Nanobody variants against a gamma-glutamylcyclotransferase family protein

The target is a gamma-glutamylcyclotransferase family protein from Gammaproteobacteria.

Target sequence: MSRTLREQVFVYGTLRRGGSNHRLLRDARLLGAHRTDPVFAMLDVGPYPGVVNGGETAIQGEVYAVTPAQFRELDALEDYPRTYTRQRIATPWGEAWIYLYRPRGQRLPQVPTGDWFHSSRR

Starting nanobody, numbered sequentially rather than by an antibody scheme: EVQLVESGGGLVQPGGSLTLSCAASGSTFSEYAIAWYRQAPGKKRELVAGMNPEGIAALMDSVKGRFTISRDNAKNSVYLQMNSLRAEDTAVYYCAASGPDQDGPNYWGQGTLVTVSS

Predicted complex (target, then binder):
């Protein structure tokens, strides 16, 4: 059997468990919760968050292993590469993609907790 | 039921090298993601490197090019090779394992101290 190439994605907003778009990951393998290094900022875009580089906030999220089809659906949801770009980050399960919001000169409120739902598991 | 024991920590000069080992007992290691974390004095614990069960590795940017993670599933062991050590690498280093059915790392070793003299 040929190796199935899988990507890993770190999700921090509506794709997390309990979020409005989580259904896109219902069949993906959850690897676990993760909090990033504090090198980002989380912006409140309104109906969803956007993470950007260059802050001091650690981002709370979840890492999933996804099929190529699932990954394409995530890119579509995020309007990649227009509304969000993406880059790799390290996680305990290896590198994973994080979607990074592209603000268009907007000034948006920050979410200083780095946790869109304001709760986390310990 | 998985137990993790780190070893290989010690005092080293800047620019030196150490190899940390993490040995697991009590369960099949091959199904677990293994990660190294560190905690420096006065700082929060941070991820250093992780490796999924297939051997796909990740290293934090601060250690890329200097550290390497590897695993030997036959020996139930994971290694962190640390080269070109700097004073800011001084920390207690912890091995952690992530089970397939649980959030985050759920098994932790006791830690091993690495001191890089400055």
């Amino acid at each position: 059997m040929s190796r199935t190439l899988r990507e890993q994605v770190f999700v921090y907003g509506t794709l997390r468990r309990g979020g409005s778009n989580h259904r896109l990951l219902r069949d993906a393998r959850l690897l676990g919760a993760h909090r990033t290094d504090p090198v980002f900022a989380m912006l409140d875009v309104g109906p969803y968050p956007g993470v950007v580089n260059g802050g001091e906030t650690a981002i709370q999220g979840e890492v999933y292993a996804v099929t190529p089809a699932q990954f394409r659906e995530l890119d579509a949801l995020e309007d990649y590469p227009r509304t969000y770009t993406r880059q790799r980050i390290a996680t305990p399960w290896g590198e994973a993609w994080i979607y990074l919001y592209r603000p268009r000169g907007q000034r948006l409120p920050q979410v200083p907790t780095g946790d869109w739902f304001h709760s986390s598991r310990r | 039921e998985v137990q993790l024991v780190e070893s290989g920590g010690g005092l080293v000069q800047p620019g030196g090298s150490l190899t940390l080992s993490c040995a697991a007992s009590g369960s099949t290691f091959s199904e677990y993601a293994i990660a190294w974390y560190r905690q420096a004095p006065g700082k929060k614990r941070e991820l250093v490197a992780g490796m999924n069960p297939e051997g796909i590795a990740a290293l934090m940017d601060s250690v890329k090019g200097r550290f390497t993670i590897s695993r030997d599933n036959a020996k139930n062991s994971v290694y962190l090779q640390m080269n070109s050590l700097r004073a800011e690498d001084t920390a207690v280093y912890y091995c952690a394992a992530s089970g397939p059915d649980q959030d985050g790392p759920n098994y932790w070793g006791q830690g091993t101290l690495v001191t890089v003299s400055s």

Nothing here is measured in the lab: all structures and mutation effects are computed predictions.

1. In the starting nanobody, A33 of CDR1 rests against target W93. Should A33V be considered a gain-of-binding variant? No, it is predicted to lose binding, so the starting design remains the current lead. The variant cannot be placed on the target with confidence. Valine adds two methyl groups close to the backbone, and there may be no room for them beside the tryptophan ring.

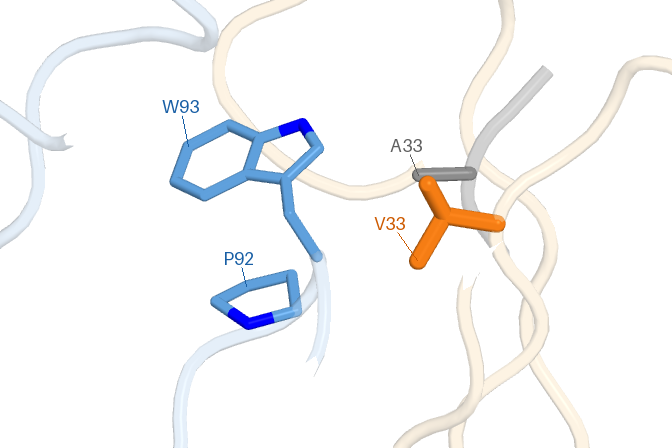
A33V with target P92 and W93, showing the old side chain in gray, the new one in orange and target residues in blue. In every panel, a dashed line is a polar contact in that particular model; some don't hold up in repeat predictions, and the text doesn't count them.

2. I56 in CDR2 only grazes target W93 and G94. Is I56E predicted to strengthen or weaken binding? Neither; predicted binding stays about the same, and the mutation is not kept. The glutamate brushes target L5, Q8 and G94, while binder N52 gains a hydrogen bond to the backbone of target W93. Neither side chain at position 56 engages firmly, which may explain why adding a charge matters so little.

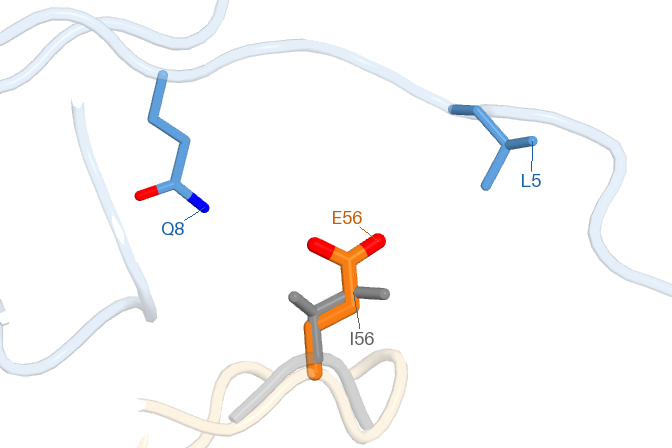
I56E with target L5 and Q8.

3. N52 in CDR2 lies against target W93. How does N52L affect complex formation? Complex formation is predicted to be disfavoured, and the current lead stands. No reliable pose emerges. Although leucine often suits an aromatic neighbour, it is bulkier than asparagine and its side chain cannot form hydrogen bonds, and either difference could matter here.

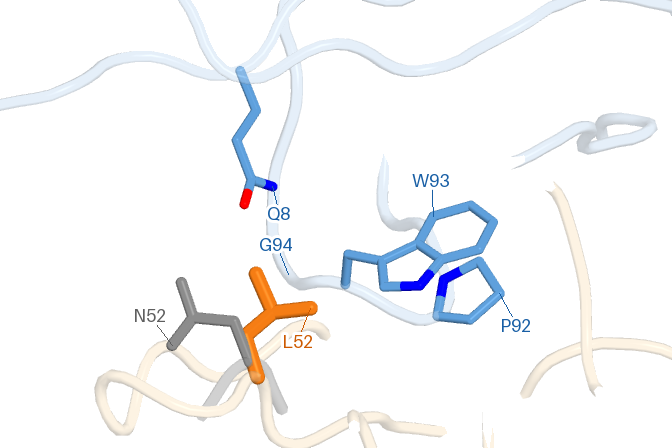
N52L laid onto the earlier design's pose, with target Q8, P92, W93 and G94.

4. D103 in CDR3 forms a salt bridge with target R17. Does D103P count as a gain-of-binding variant? Yes, the predicted gain is large, and this design becomes the current lead. The salt bridge is gone, and the proline sits against target L30. A nonpolar contact on this target strand seems to be worth more than the charge pair, perhaps because charged groups pay a price for shedding water at an interface.

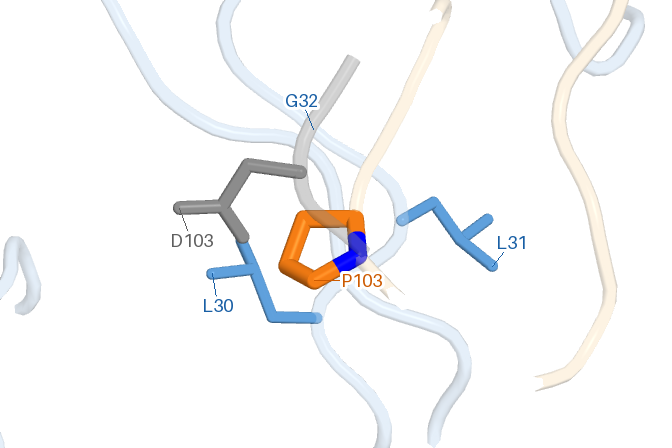
D103P, with the old binder laid onto the new pose, beside target L30, L31 and G32.

5. A58 in CDR2 contacts target A90, G94 and E95. Is A58G expected to strengthen or weaken binding? It is predicted to strengthen it, and the mutation joins D103P in the current lead. Glycine itself hardly meets those residues, but binder A57 gains a backbone-to-backbone hydrogen bond with target E95, and binder N52 now hydrogen-bonds to target Q8. In exchange, binder L47 leaves target H34, and binder M51 loses its backbone bond with target P92. Removing the methyl group probably lets this part of CDR2 settle closer to the target.

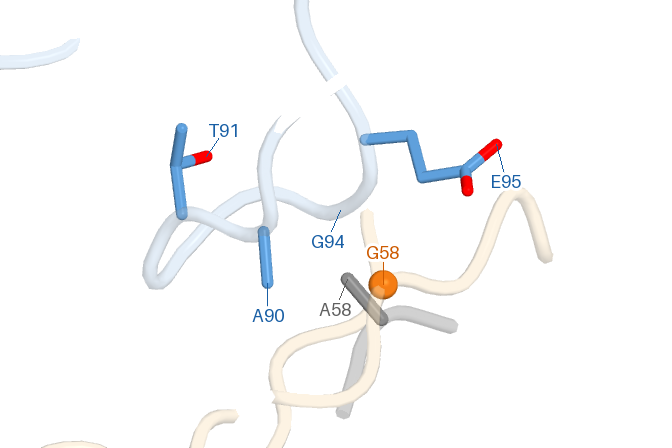
A58G with target A90, T91, G94 and E95.

6. P105 in CDR3 leans on target W93. What does P105T do to complex formation? It is predicted to disfavour it strongly, so the proline stays. Threonine finds no lasting contact with the target, although binder M51 regains its backbone bond with target P92. Proline rings fit well against aromatic rings and also restrict the backbone, and threonine may replace neither role.

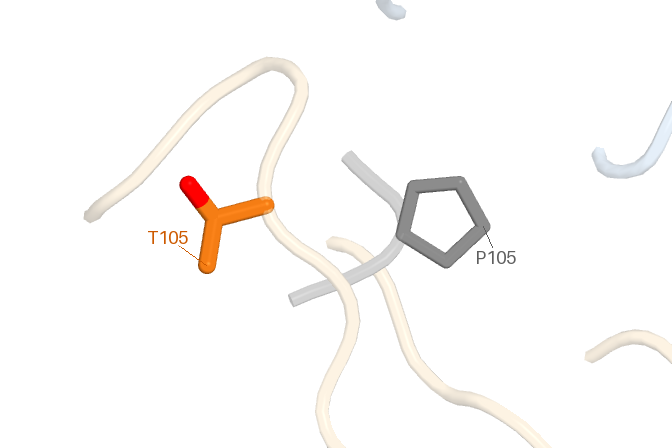
P105T, with the old binder laid onto the new pose and no target residue close enough to draw.

7. The current lead's P103 sits against target L30. Should P103V be considered a gain-of-binding variant? No, the predicted effect is neutral, and proline is retained. Valine makes the same contact with target L30. This suggests that the earlier gain here comes from replacing aspartate with a compact nonpolar residue, and does not depend on proline's rigid ring.

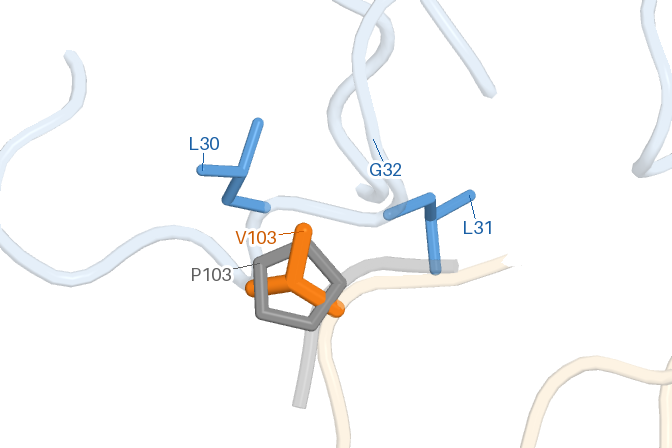
P103V with target L30, L31 and G32.

8. G58 in CDR2 makes only faint contact with target A90, G94 and E95. Is G58S predicted to strengthen or weaken binding? It is predicted to weaken it, and glycine stays. Serine presses against target A90 and G94 and hydrogen-bonds to the backbone of target T91, but the bonds from binder N52 to target Q8 and from binder A57 to target E95 disappear. Both are also absent with alanine, so even a small side chain here appears to cost its neighbours more than it contributes.

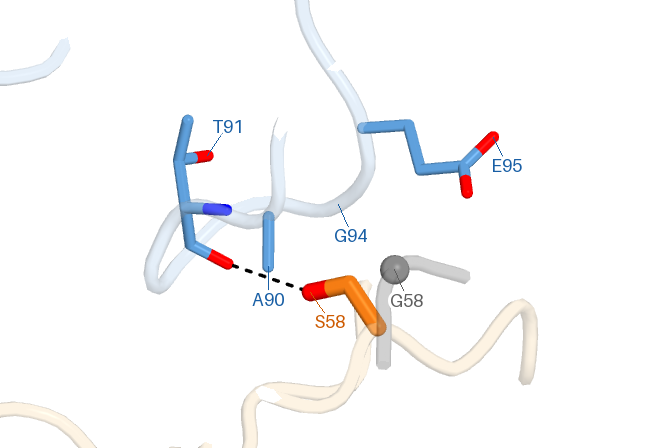
G58S with target A90, T91, G94 and E95.

9. G104 in CDR3 shares a backbone-to-backbone hydrogen bond with target L31. How does complex formation respond to G104L? It is predicted to be strongly disfavoured, and the current lead is unchanged. The variant has no dependable pose. Backbone pairing brings two chains close together, so leucine may not fit, or the loop may need a bend that only glycine adopts easily.

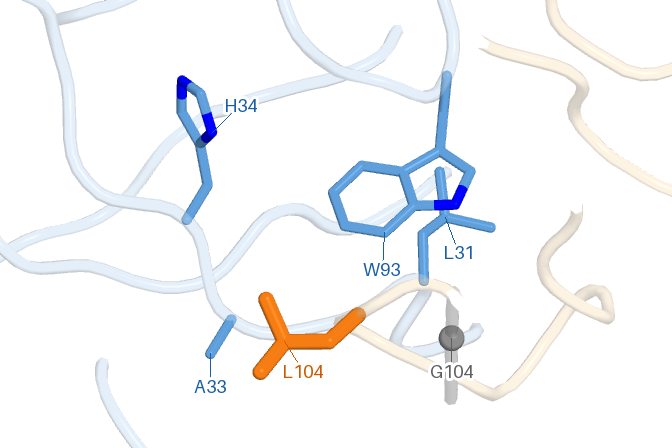
G104L laid onto the earlier design's pose, with target L31, A33, H34 and W93.

10. The backbone of G99 in CDR3 hydrogen-bonds to target R29. Is G99R a gain-of-binding variant? No, it is predicted to lose binding and is set aside. The arginine holds no consistent target contact, though binder L47 again touches target H34. A long, positive side chain may be repelled by target R29, or may distort the backbone that bonds to it.

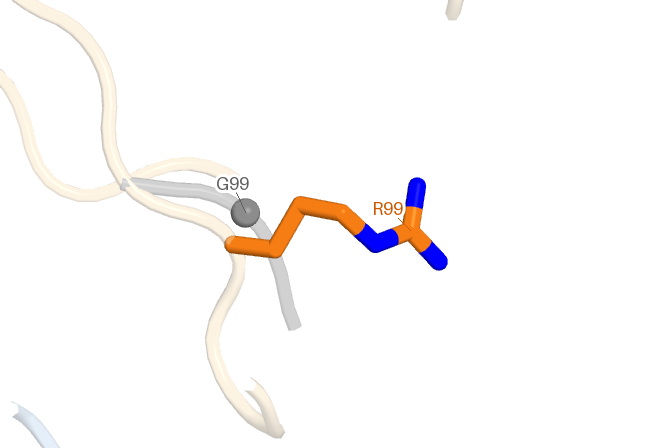
G99R, with no target residue close enough to draw.

11. A35 in CDR1 rests on target P92. Is A35Y expected to strengthen or weaken binding? It is predicted to weaken it greatly, so alanine remains. The complex can no longer be modelled with confidence. Where a methyl group already reaches the target, a tyrosine ring probably acts as a wedge between the two surfaces.

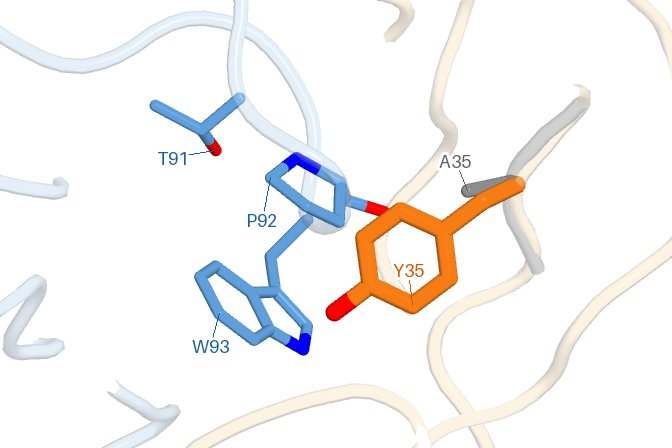
A35Y laid onto the earlier design's pose, with target T91, P92 and W93.

12. In the current lead, I56 of CDR2 skims target W93, G94 and E95. How does I56N affect complex formation? Complex formation is predicted to be favoured, and this design becomes the current lead. Asparagine lies against target G94 and hydrogen-bonds to the backbone of target E95, while binder A57 gives up its own bond to that residue. Given the neutral result with glutamate, polarity alone seems insufficient. The shorter amide, which can both donate and accept hydrogen bonds, probably matches this backbone better.

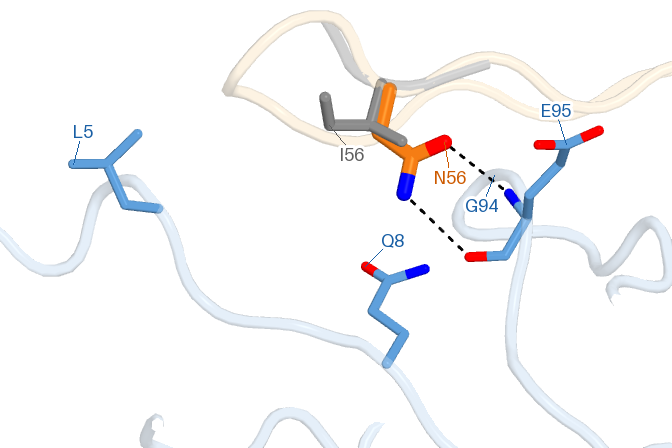
I56N with target L5, Q8, G94 and E95.

13. S98 in CDR3 both touches target W93 and hydrogen-bonds to it. Should S98R be considered a gain-of-binding variant? No, a large loss of binding is predicted, and serine is kept. Arginine lies along target P92 and W93 without the hydrogen bond. Binder M60, G99 and P105 also lose their respective contacts with target A90, R29 and W93. The larger side chain appears to make room for itself by displacing other parts of the interface.

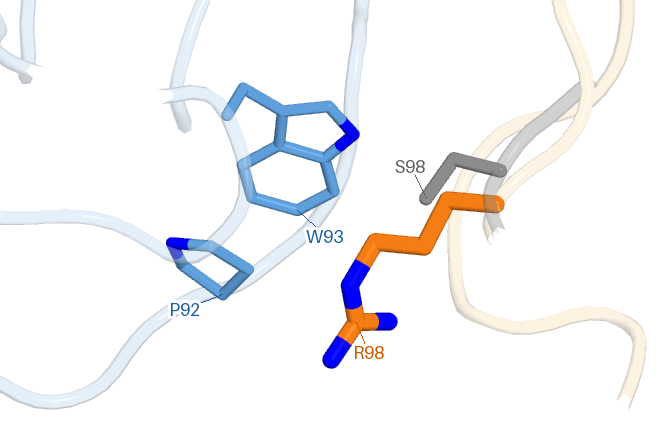
S98R with target P92 and W93.

14. The current lead still has P105 of CDR3 against target W93. Is P105N predicted to strengthen or weaken binding? It is predicted to weaken it sharply and is not carried forward. Asparagine makes no stable target contact, binder S98 loses both its packing and its hydrogen bond with target W93, and binder D61 comes near the like-charged target D37. Together with the threonine result, this suggests that proline supplies a fit to the tryptophan that small polar residues cannot.

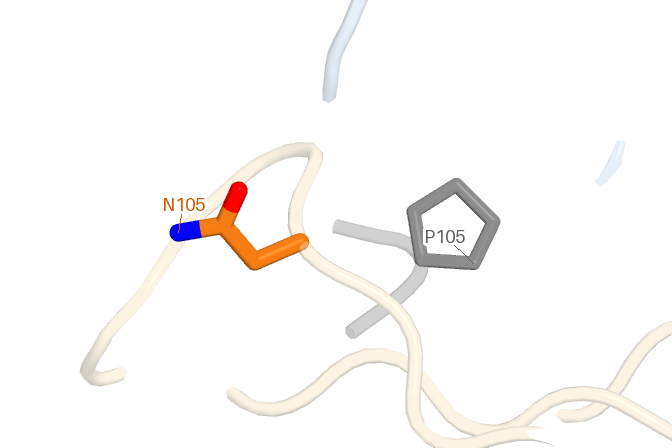
P105N, with the old binder laid onto the new pose and no target residue near enough to show.

15. A33 in CDR1 sits against target W93. What does A33F do to complex formation? It is predicted to disfavour it strongly, and the current lead stands. The nanobody shifts on the target, and the phenylalanine finds no steady partner. Binder N52 loses its bond to target Q8, and binder N56 loses its hold on target G94 and E95. As with valine, crowding is the likely cause: two aromatic rings can only stack if there is space for both.

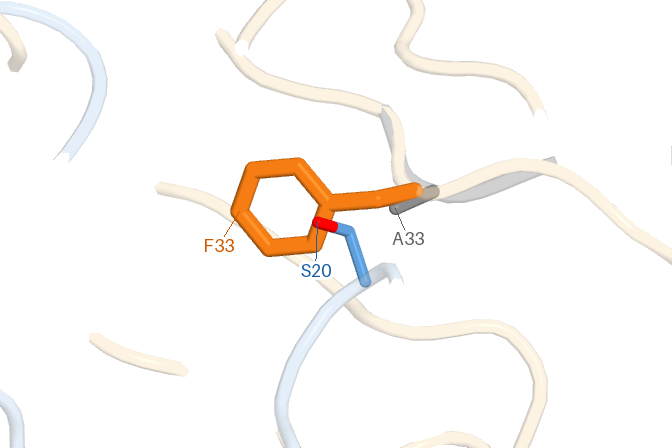
A33F, with the old binder laid onto the new pose, beside target S20.

16. L59 in CDR2 just reaches target A90. Does L59M count as a gain-of-binding variant? No, predicted binding is about the same, and leucine stays. Methionine touches target A90 equally lightly. Elsewhere, binder N56 gains packing against target E95, while binder S98 loses packing against target W93. A marginal contact seems to tolerate this exchange of similar hydrophobic side chains.

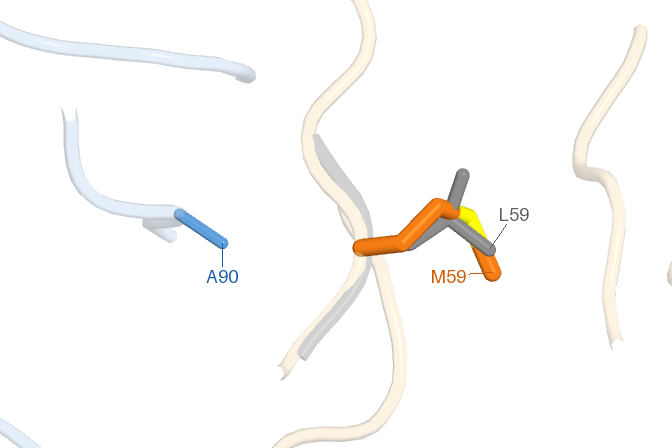
L59M with target A90.

17. A57 in CDR2 lightly brushes target G94 and E95. Is A57N expected to strengthen or weaken binding? Neither; predicted binding changes little, and the mutation is not adopted. Asparagine is no more engaged with those residues, and binder S98 loses its packing against target W93. The side chain at position 57 probably points largely away from the target, leaving the amide little to do.

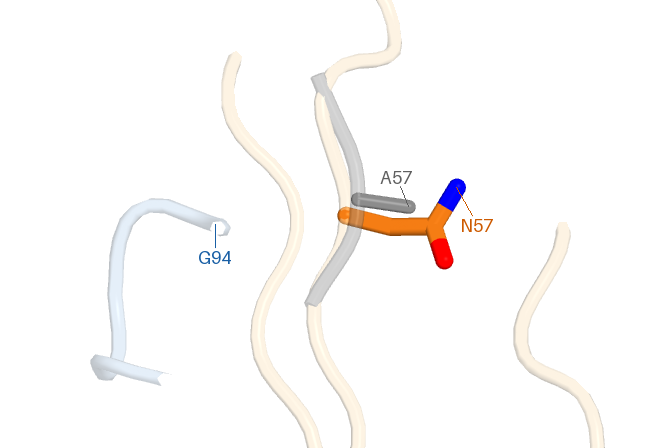
A57N with target G94.

18. E54 in CDR2 makes a glancing contact with target R3. How does E54N affect complex formation? Complex formation is predicted to be disfavoured, so glutamate remains. Asparagine grazes target T4 instead, and binder D61 approaches the like-charged target D37. The loss of a loose attraction to target R3 could contribute, but such faint contacts do not clearly explain the result.

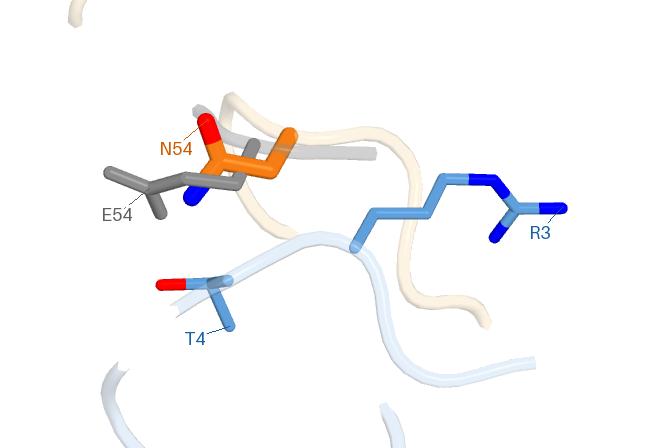
E54N with target R3 and T4.

The best design in the series carries I56N, A58G and D103P. It ranks far above the starting nanobody, and its interface is predicted with confidence.

Final sequence: EVQLVESGGGLVQPGGSLTLSCAASGSTFSEYAIAWYRQAPGKKRELVAGMNPEGNAGLMDSVKGRFTISRDNAKNSVYLQMNSLRAEDTAVYYCAASGPDQPGPNYWGQGTLVTVSS

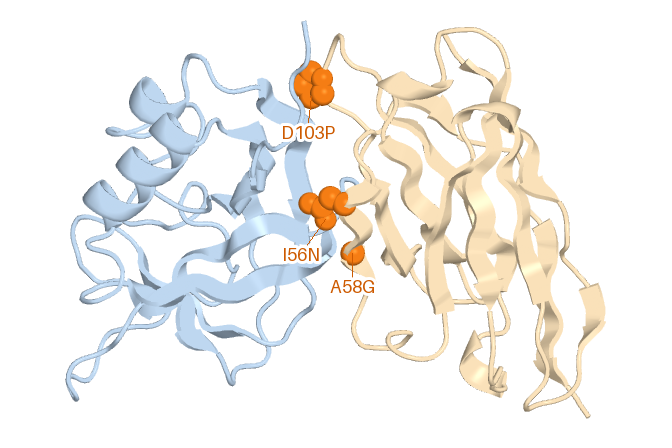
The whole final complex, with the target in pale blue, the binder in pale orange and the side chains that differ from the start as orange spheres.

The predictions favour a binder that fits closely around target P92 and W93 with compact residues: alanine at binder positions 33 and 35, a hydrogen-bonding serine at 98 and proline at 105. The framework extends this surface, with binder L47 against target T91 and P92, and binder M60 against target D37 and A90.

Along the target strand from R29 to L31, they favour glycines at binder positions 99 and 104, which bond through their backbones, and a compact nonpolar residue such as proline or valine at 103. In CDR2, they favour asparagine at 52 for target Q8, asparagine at 56 for target G94 and E95, and glycine at 58, apparently to let the backbone approach. Glutamate is preferred to asparagine at 54, while 57 and 59 tolerate the substitutions tried.

The changes to avoid, according to these predictions, are added bulk at binder positions 33, 35, 58, 98, 99 and 104, leucine at 52, aspartate at 103, and polar replacements for P105.